Designing an antibody against a bacterial thioredoxin

The target is a bacterial protein of the thiol-disulfide isomerase/thioredoxin family.

Target sequence: MKDIKVLGSGCANCKTTLKLIEEVAQARGVAINLEKVDDMAAILGYGVMSTPGVVIDGKVVHAGGVPDRRKVEAWLA

Starting antibody Fv: VH: QVQLVQSGAEVKKPGASVKVSCKAFGYTFTLSYMHWVRQAPGQGLEWVGWIVPYNGKTKYAQKFQGRVTMTRDTSISTAYMELSRLRSDDTAVYYCARLPIDDDDYDNVVWGQGTMVTVSS VL: DIQMTQSPSSVSASVGDRVTIACRASQDIYNVLNWYQQRPGKAPQLLIYAADNLHSGVPSRFSGSGSGTDFTLTINSLQPEDFATYYCQQSYGQISTFGGGTKLEIK

The predicted pose of the binder on its target:
């Protein structure tokens, strides 16, 4: 089970990214622990300069703009 | 209302160090990146790095690794950039800038006025 | 570090012209690209953020486009006050870089 964090203070792209990750995980039958991180001090602690950020098992894998579906599919392979 | 005010111009000899300050007004200093950017006379903008004032975490451009140190004093909302072992090609205007991380916060982009650092023998 | 290649390095144009400035990233930066205008002796001023969003108070003759690795800034109906140098900046990930700049000279 992957621990996935979406970093963002409630922007539209952050919400879209959360929804996309949920949809791909459901479509592939992959169990995930998905958390929204909207505390600014925590977001800054990851060192991403643009949101949404995506952190998987402690590693920043995406830092700005809505990830395309193919990228999300690769994360959940 | 949101403002960054930098320290005054500096003249240094090669081999010395310089420390530029940037005092923030009108926003929550600890919850935003502070970026440093320099510009040599007649040249382009060059990103130096950022600091997170909340915890002091930094990231530097590879070119400046080992020569730059960014610090802050949260009690006076002030960021600092120190550049050591100065050379003549470090002569530049040094800017601090608050750059937001969310698309909906870009109305709060602020640049300091710049600090001229001249390195000459 | 992600390299940003900006072209042309300079351009001369007349008032009323359409000018296009390009920026290419060495890897996918999605839409995380800003455009700045810098007048001589002044700090840079934000024009465009997130590739195509016009910053408050910027005239509508400025527009941005692109995503991934290829980006453009377009100035329609060039005005005398548009004499300046223009920079792109990527801020994807944890390291930022600027393009080399484009000096726009008015004929």
């Amino acid at each position: 089970m992957k621990d996935i964090k979406v970093l963002g203070s409630g922007c539209a792209n952050c919400k879209t990214t959360l929804k996309l990750i949920e949809e791909v995980a459901q479509a592939r039958g992959v169990a995930i622990n998905l958390e929204k991180v909207d505390d600014m001090a925590a977001i800054l602690g990851y060192g991403v300069m643009s949101t949404p950020g995506v952190v998987i098992d402690g590693k920043v894998v995406h830092a700005g703009g809505v990830p395309d579906r193919r990228k999300v599919e690769a994360w959940l392979a | 209302q949101v403002q960054l005010v930098q320290s005054g111009a500096e003249v240094k000899k090669p081999g010395a160090s310089v420390k530029v300050s940037c005092k923030a007004f009108g926003y929550t200093f600890t919850l935003s990146y502070m970026h440093w950017v320099r510009q040599a006379p007649g040249q382009g903008l060059e990103w130096v790095g950022w600091i997170v004032p909340y915890n002091g975490k930094t990231k530097y451009a590879q070119k400046f690794q080992g020569r730059v140190t960014m610090t802050r004093d949260t009690s006076i909302s002030t960021a600092y950039m120190e550049l050591s072992r100065l050379r003549s090609d470090d002569t530049a205007v040094y800017y601090c800038a608050r750059l937001p991380i969310d698309d909906d916060d870009y109305d709060n982009v602020v640049w300091g006025q710049g600090t001229m650092v001249t390195v000459s023998s | 570090d992600i390299q940003m290649t900006q072209s042309p390095s300079s351009v001369s144009a007349s008032v009323g012209d359409r000018v296009t400035i390009a920026c290419r990233a060495s890897q996918d930066i999605y839409n995380v690209l800003n455009w700045y205008q810098q007048r001589p002796g002044k700090a840079p001023q934000l024009l465009i953020y997130a590739a195509d969003n016009l910053h408050s108070g910027v005239p509508s003759r400025f527009s941005g486009s692109g995503s991934g690795t290829d980006f453009t800034l377009t100035i329609n109906s060039l005005q005398p006050e548009d004499f300046a140098t223009y920079y792109c900046q990527q801020s994807y990930g944890q390291i930022s870089t600027f393009g080399g700049g484009t000096k726009l000279e008015i004929k």

The site on the target includes a helical stretch around Leu44, a loop from Gly47 to Thr51, and a strand and loop from Val60 to Asp68. Numbering is sequential along each chain and follows no antibody scheme. All structures and binding outcomes here are computed, and none is measured.

Step 1. Problem: Heavy-chain Asp102, in CDR-H3, hydrogen-bonds to target Ser9. Is predicted binding diminished in the D102Y variant? Solution: Yes, diminished. The tyrosine only grazes target Thr51, and heavy-chain Ile101 loses its packing on target Met49. The ring seems to offer little in return for the lost bond, and the starting antibody remains the working design.

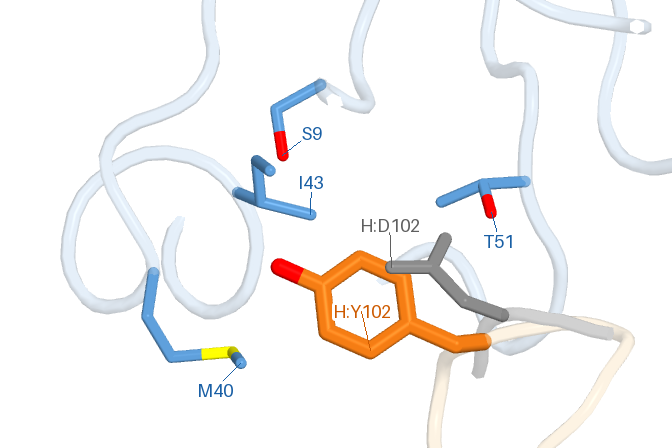
Heavy-chain D102Y near target Ser9 and Thr51, with the old side chain gray, the new one orange and target residues blue. In every panel, a dashed line is a polar contact in that particular model; the text goes by what most predictions agree on, which may be fewer bonds.

Step 2. Problem: Consider heavy-chain D102Y again, now with heavy-chain T30W in CDR-H1, where Thr30 skims target Leu44. Does the pair raise, lower or preserve predicted binding? Solution: It lowers it. Trp30 remains marginal, while Tyr102 now rests against target Met40 and Thr51. The missing bond to target Ser9 is a possible cause shared with step 1.

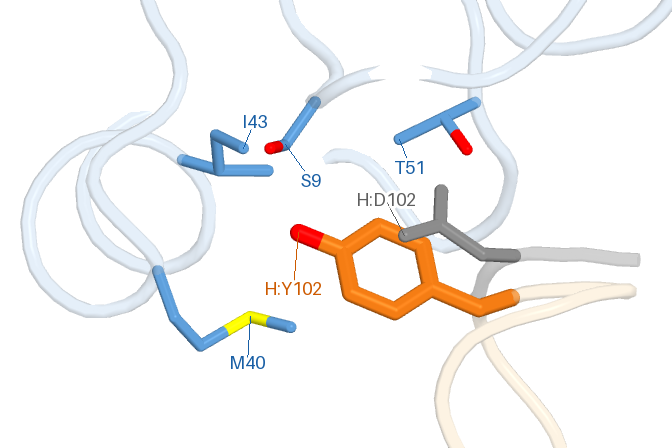
Heavy-chain D102Y with target Ser9, Met40 and Thr51.

Step 3. Problem: Light-chain Tyr30, in CDR-L1, lies against target His62 and Pro67. How would you describe the impact of Y30N on predicted binding? Solution: Positive, and the swap enters the working design. Asparagine keeps the His62 contact and hydrogen-bonds to the backbone of target Gly64 and Val66. A short amide probably suits this exposed backbone better than a ring does. A like-charge approach between light-chain Asp28 and target Asp68 also disappears in this model.

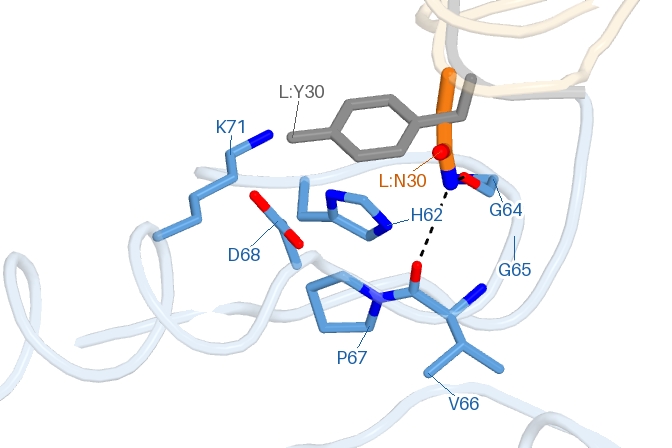
Light-chain Y30N with target His62, Gly64, Val66 and Pro67.

Step 4. Problem: Light-chain Tyr92, in CDR-L3, hydrogen-bonds to target His62 and Lys71 and presses against His62 and Ala63. Is predicted binding diminished in the Y92H variant? Solution: Yes, greatly. Histidine makes only a bond to the backbone of target Ala63, and light-chain Asn30 and Ser91 lose bonds to target Gly64 and Ser50, respectively. The shorter side chain probably cannot reach tyrosine's partners.

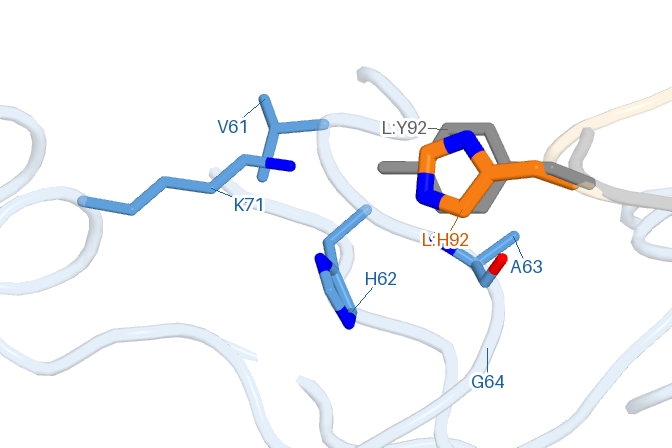
Light-chain Y92H with target His62, Ala63 and Lys71.

Step 5. Problem: Consider heavy-chain D104N with light-chain S96K. Asp104, in CDR-H3, just reaches target Cys11, while Ser96, in CDR-L3, sits against target Met49. Does the pair raise, lower or preserve predicted binding? Solution: It lowers it sharply. The antibody cannot be placed reliably on the target, so there are no new contacts to read. Lysine may crowd Met49, but neither swap is tested alone.

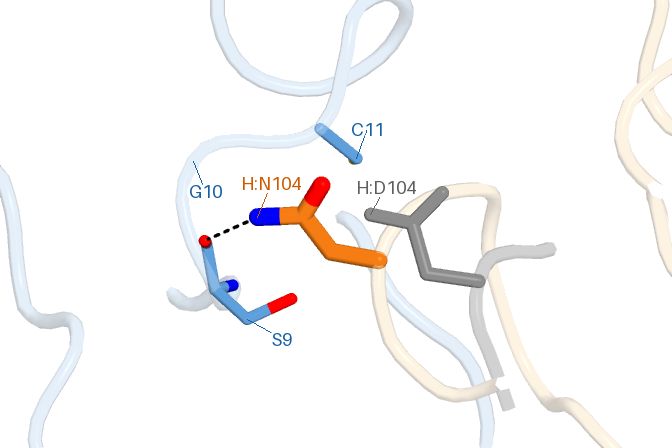
Heavy-chain D104N with target Ser9, Gly10 and Cys11.

Step 6. Problem: Heavy-chain Ile101, in CDR-H3, lies along target Met49, Ser50 and Thr51, bonding backbone to backbone with Thr51. Light-chain Ile95, in CDR-L3, brushes target Met49. How would you describe the impact of heavy-chain I101F with light-chain I95L? Solution: Negative, by prediction. Leu95 stays peripheral. Phe101 adds contact with target Met40 but loses the backbone bond, and bonds to target Ser9 and Ser50 vanish nearby. The ring may displace CDR-H3, though its effect is not isolated.

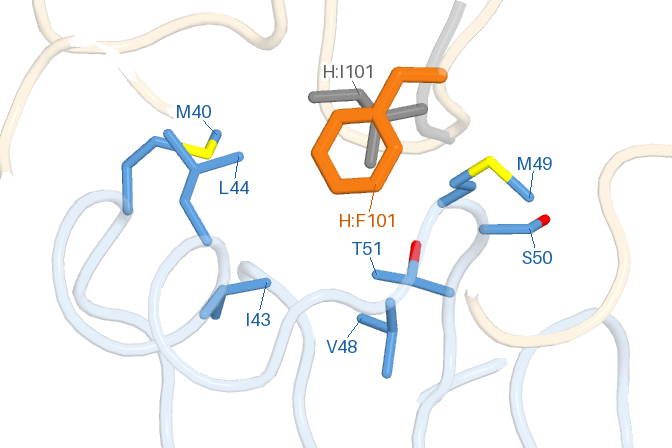
Heavy-chain I101F with target Met40, Met49 and Thr51.

Step 7. Problem: Heavy-chain I101F now comes with light-chain V32L in CDR-L1, where Val32 contacts target Ser50 and Gly64. Is predicted binding diminished in this variant? Solution: Yes, severely. Leu32 keeps valine's partners, and Phe101 reaches target Met40 and Leu44 but leaves Thr51. Some contacts form elsewhere, while bonds to target Ser9 and Val66 break. Together, the larger side chains may shift the fit of both chains.

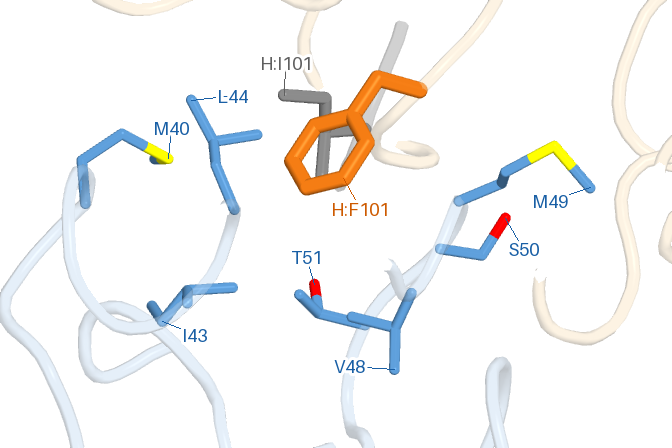
Heavy-chain I101F with target Met40, Leu44 and Ser50.

Step 8. Problem: Consider heavy-chain D103L with light-chain S91K. Asp103, in CDR-H3, grazes target Asn13. Ser91, in CDR-L3, touches target Met49 and bonds through its own backbone to target Ser50. Does the pair raise, lower or preserve predicted binding? Solution: It raises it, and both swaps join the working design. Lys91 keeps serine's contacts and adds a hydrogen bond to the Met49 backbone, while heavy-chain Asp102 gains one to target Thr51. Leu103 hardly meets the target, so lysine looks the likelier contributor, but this step cannot separate them.

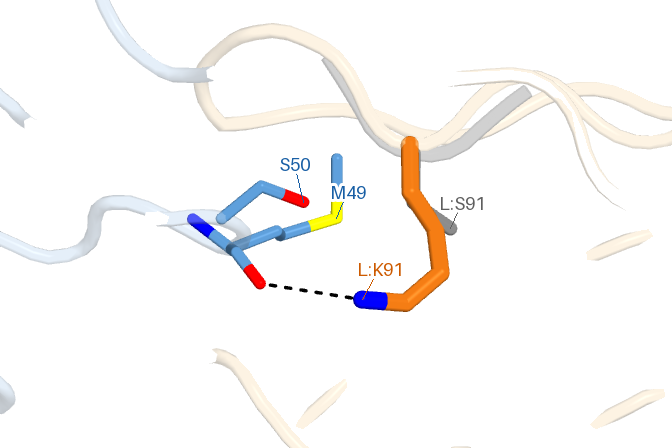
Light-chain S91K with target Met49 and Ser50.

Step 9. Problem: Heavy-chain Trp50, in CDR-H2, covers target Gly47 and Met49. How would you describe the impact of W50N on predicted binding? Solution: Negligible, most likely. Asparagine scarcely reaches Met49, which suggests that the large ring is dispensable. With nothing gained, the working design keeps tryptophan.

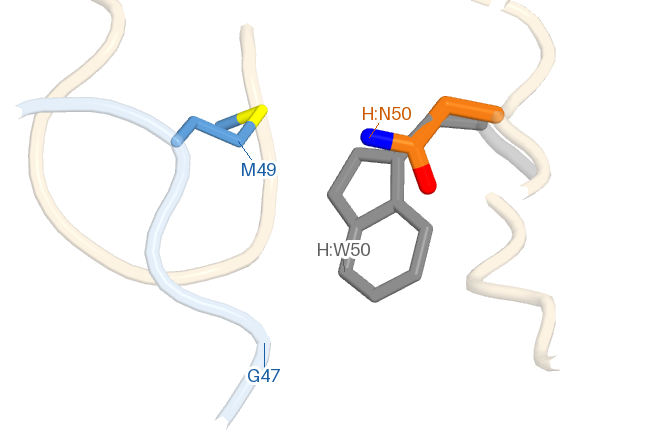
Heavy-chain W50N with target Gly47 and Met49.

Step 10. Problem: Heavy-chain W50T replaces the same ring over target Gly47 and Met49 with threonine. Is predicted binding diminished? Solution: Yes, diminished. Thr50 and heavy-chain Trp47 both contact Met49, but light-chain Gln94 and Ser96 lose packing, and heavy-chain Asp102 loses its bond to target Thr51. Since asparagine is tolerated, these surrounding changes are a more plausible cause than smaller size alone.

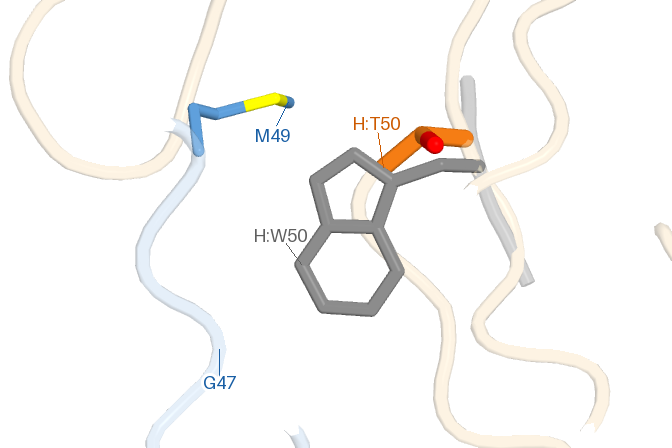
Heavy-chain W50T with target Gly47 and Met49.

Step 11. Problem: Consider heavy-chain T30I and D102H. Thr30 skims target Leu44, and Asp102 bonds to target Ser9 and Thr51. Do the swaps raise, lower or preserve predicted binding? Solution: They roughly preserve it, and neither is kept. Ile30 remains at the fringe. His102 retains a bond to Thr51 and nestles against target Gly8, Ser9, Met40 and Thr51, which may offset the lost Ser9 bond.

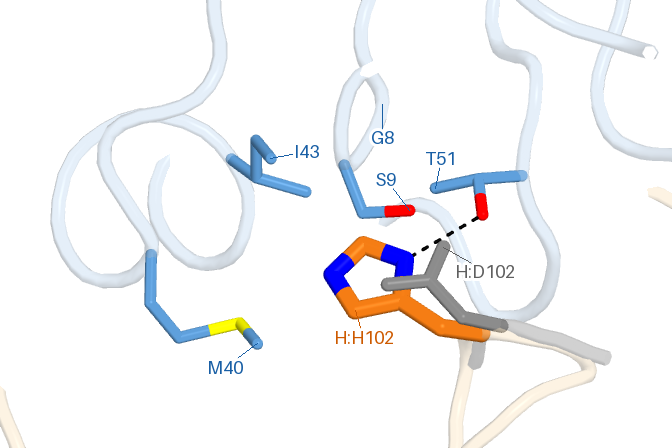
Heavy-chain D102H with target Gly8, Ser9, Met40 and Thr51.

Step 12. Problem: Light-chain Gln94, in CDR-L3, bonds to the backbone of target Tyr46 and touches Gly47. How would you describe the impact of Q94W on predicted binding? Solution: Negligible, so glutamine stays. Tryptophan keeps both interactions and reaches target Val60. Heavy-chain losses, of packing on target Ala41 and a bond to Thr51, may cancel that gain.

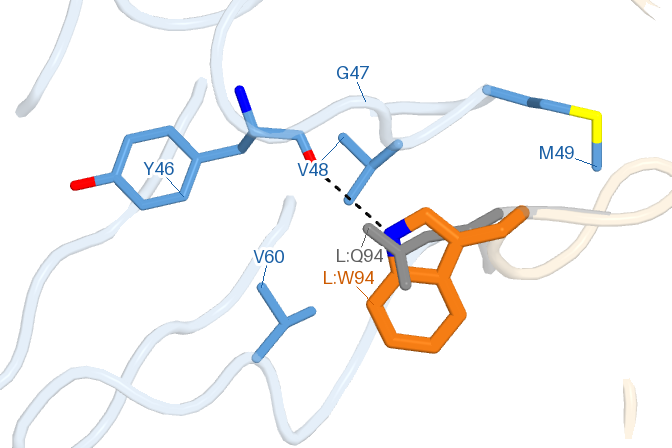
Light-chain Q94W with target Tyr46, Gly47 and Val60.

Step 13. Problem: Light-chain Gly93, in CDR-L3, bonds backbone to backbone with target Met49 and Ala63. Is predicted binding diminished in the G93N variant? Solution: No, it is about the same, and glycine stays. Asparagine retains both bonds and leans on Ala63. These bonds need no particular side chain, which probably explains the tolerance.

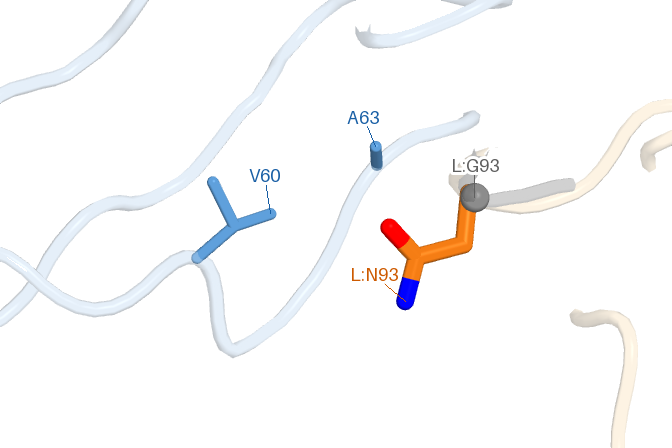
Light-chain G93N with target Val60 and Ala63.

Step 14. Problem: Consider heavy-chain I101F with the light-chain reversal K91S. Ile101 contacts target Met40 and Met49 and bonds to Thr51, while Lys91 bonds to target Met49 and Ser50. Does the pair raise, lower or preserve predicted binding? Solution: It lowers it greatly. Both new residues still touch Met49, and Phe101 adds target Leu44, but the hydrogen bonds at both positions are gone. Packing apparently cannot replace them, though each swap's share is unknown.

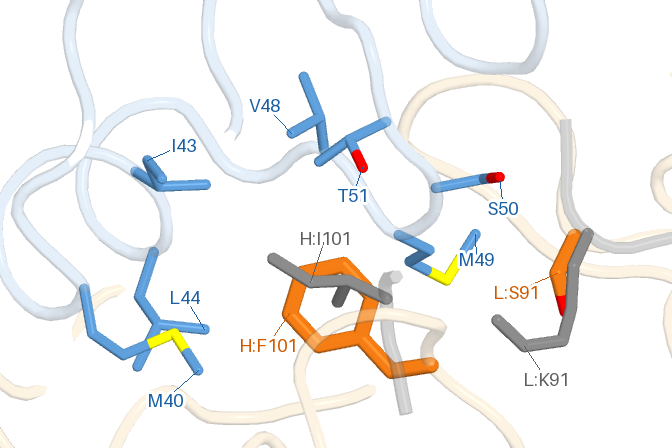
Heavy-chain I101F and light-chain K91S with target Met49, Ser50 and Thr51.

Step 15. Problem: Heavy-chain Val52, in CDR-H2, rests on target Leu44. How would you describe the impact of V52N on predicted binding? Solution: Positive, and the working design takes it. Asparagine hydrogen-bonds to the Leu44 backbone, as heavy-chain Tyr33 now does too, although heavy-chain Lys57 loses its bond to target Gly45. Carbonyls near a helix end often lack partners, which may be why an amide suits this spot.

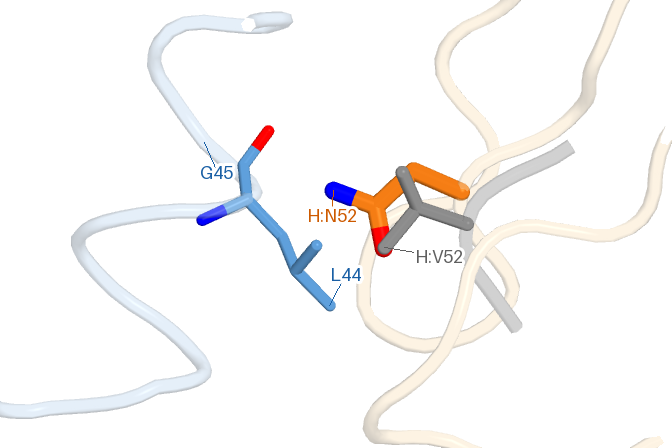
Heavy-chain V52N with target Leu44 and Gly45.

Step 16. Problem: Heavy-chain Tyr33, in CDR-H1, lies against target Leu44, Gly47 and Val48 and bonds to the backbone of each. Is predicted binding diminished in the Y33R variant? Solution: Yes, greatly. Arginine keeps the Leu44 and Val48 bonds, but heavy-chain Ile101 leaves target Met40 and light-chain Gly93 loses its bond to target Ala63. A long, charged side chain in this largely nonpolar spot probably disturbs the wider fit.

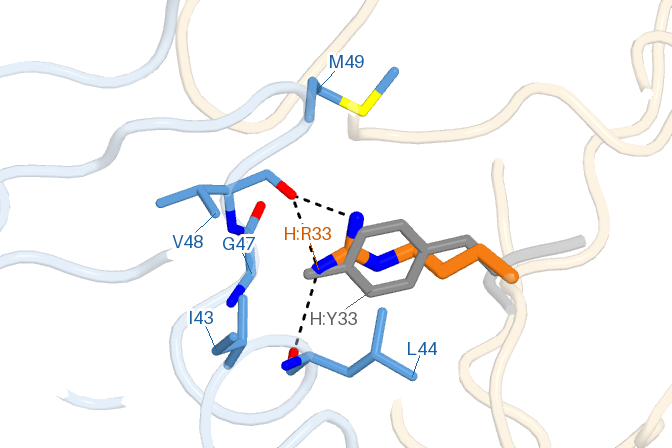
Heavy-chain Y33R with target Leu44, Gly47 and Val48.

Step 17. Problem: Consider heavy-chain Y33L, at the same tyrosine beside target Leu44, Gly47 and Val48. Does it raise, lower or preserve predicted binding? Solution: It roughly preserves it, and tyrosine stays. Leucine fits against target Leu44 and Met49 without any of tyrosine's hydrogen bonds. Taken with step 16, this suggests that uncharged packing matters more here than those bonds.

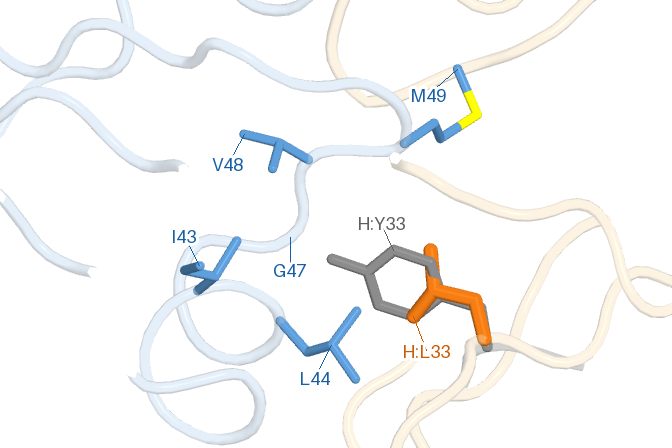
Heavy-chain Y33L with target Leu44, Val48 and Met49.

The best design is the working design from step 15, carrying heavy-chain V52N and D103L and light-chain Y30N and S91K. It is predicted to bind far better than the start, and its interface is modelled with confidence.

Final sequence: VH: QVQLVQSGAEVKKPGASVKVSCKAFGYTFTLSYMHWVRQAPGQGLEWVGWINPYNGKTKYAQKFQGRVTMTRDTSISTAYMELSRLRSDDTAVYYCARLPIDLDDYDNVVWGQGTMVTVSS VL: DIQMTQSPSSVSASVGDRVTIACRASQDINNVLNWYQQRPGKAPQLLIYAADNLHSGVPSRFSGSGSGTDFTLTINSLQPEDFATYYCQQKYGQISTFGGGTKLEIK

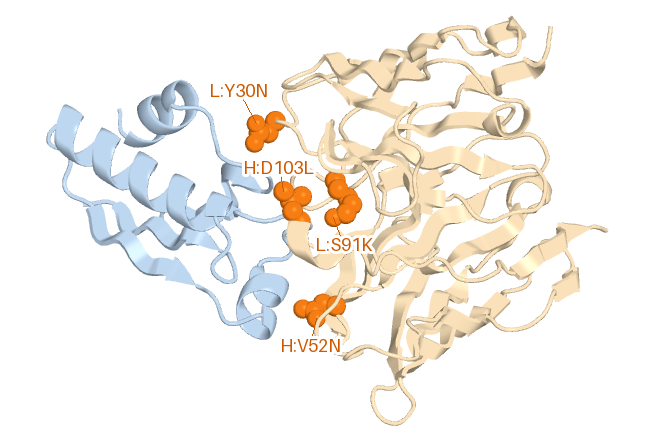
The final complex, with the target pale blue, the antibody pale orange and the changed side chains as orange spheres.

For this target, the predictions favor polar side chains that reach exposed backbone. Light-chain Asn30 does this at target Gly64 to Val66, and heavy-chain Asn52 at target Leu44. Light-chain Lys91 does likewise at target Met49, although its gain is seen only alongside heavy-chain Leu103.

They also favor keeping target Met49 surrounded by both chains, with heavy-chain Ile101 bonded to the backbone of target Thr51 and light-chain Tyr92 spanning target His62 and Lys71. Heavy-chain position 33 suits an uncharged packing residue, tyrosine or leucine, and heavy-chain position 102 suits a hydrogen-bonding aspartate or perhaps histidine. Light-chain positions 93 and 94 accept the larger residues tried, without benefit.

The predictions argue against heavy-chain Arg33, Thr50 and Tyr102 and light-chain His92. Heavy-chain Phe101 and light-chain Leu32 and Lys96 are also suspect, though tested only in pairs. Above all, they disfavor added bulk that costs hydrogen bonds to the target's Met49 to Thr51 loop.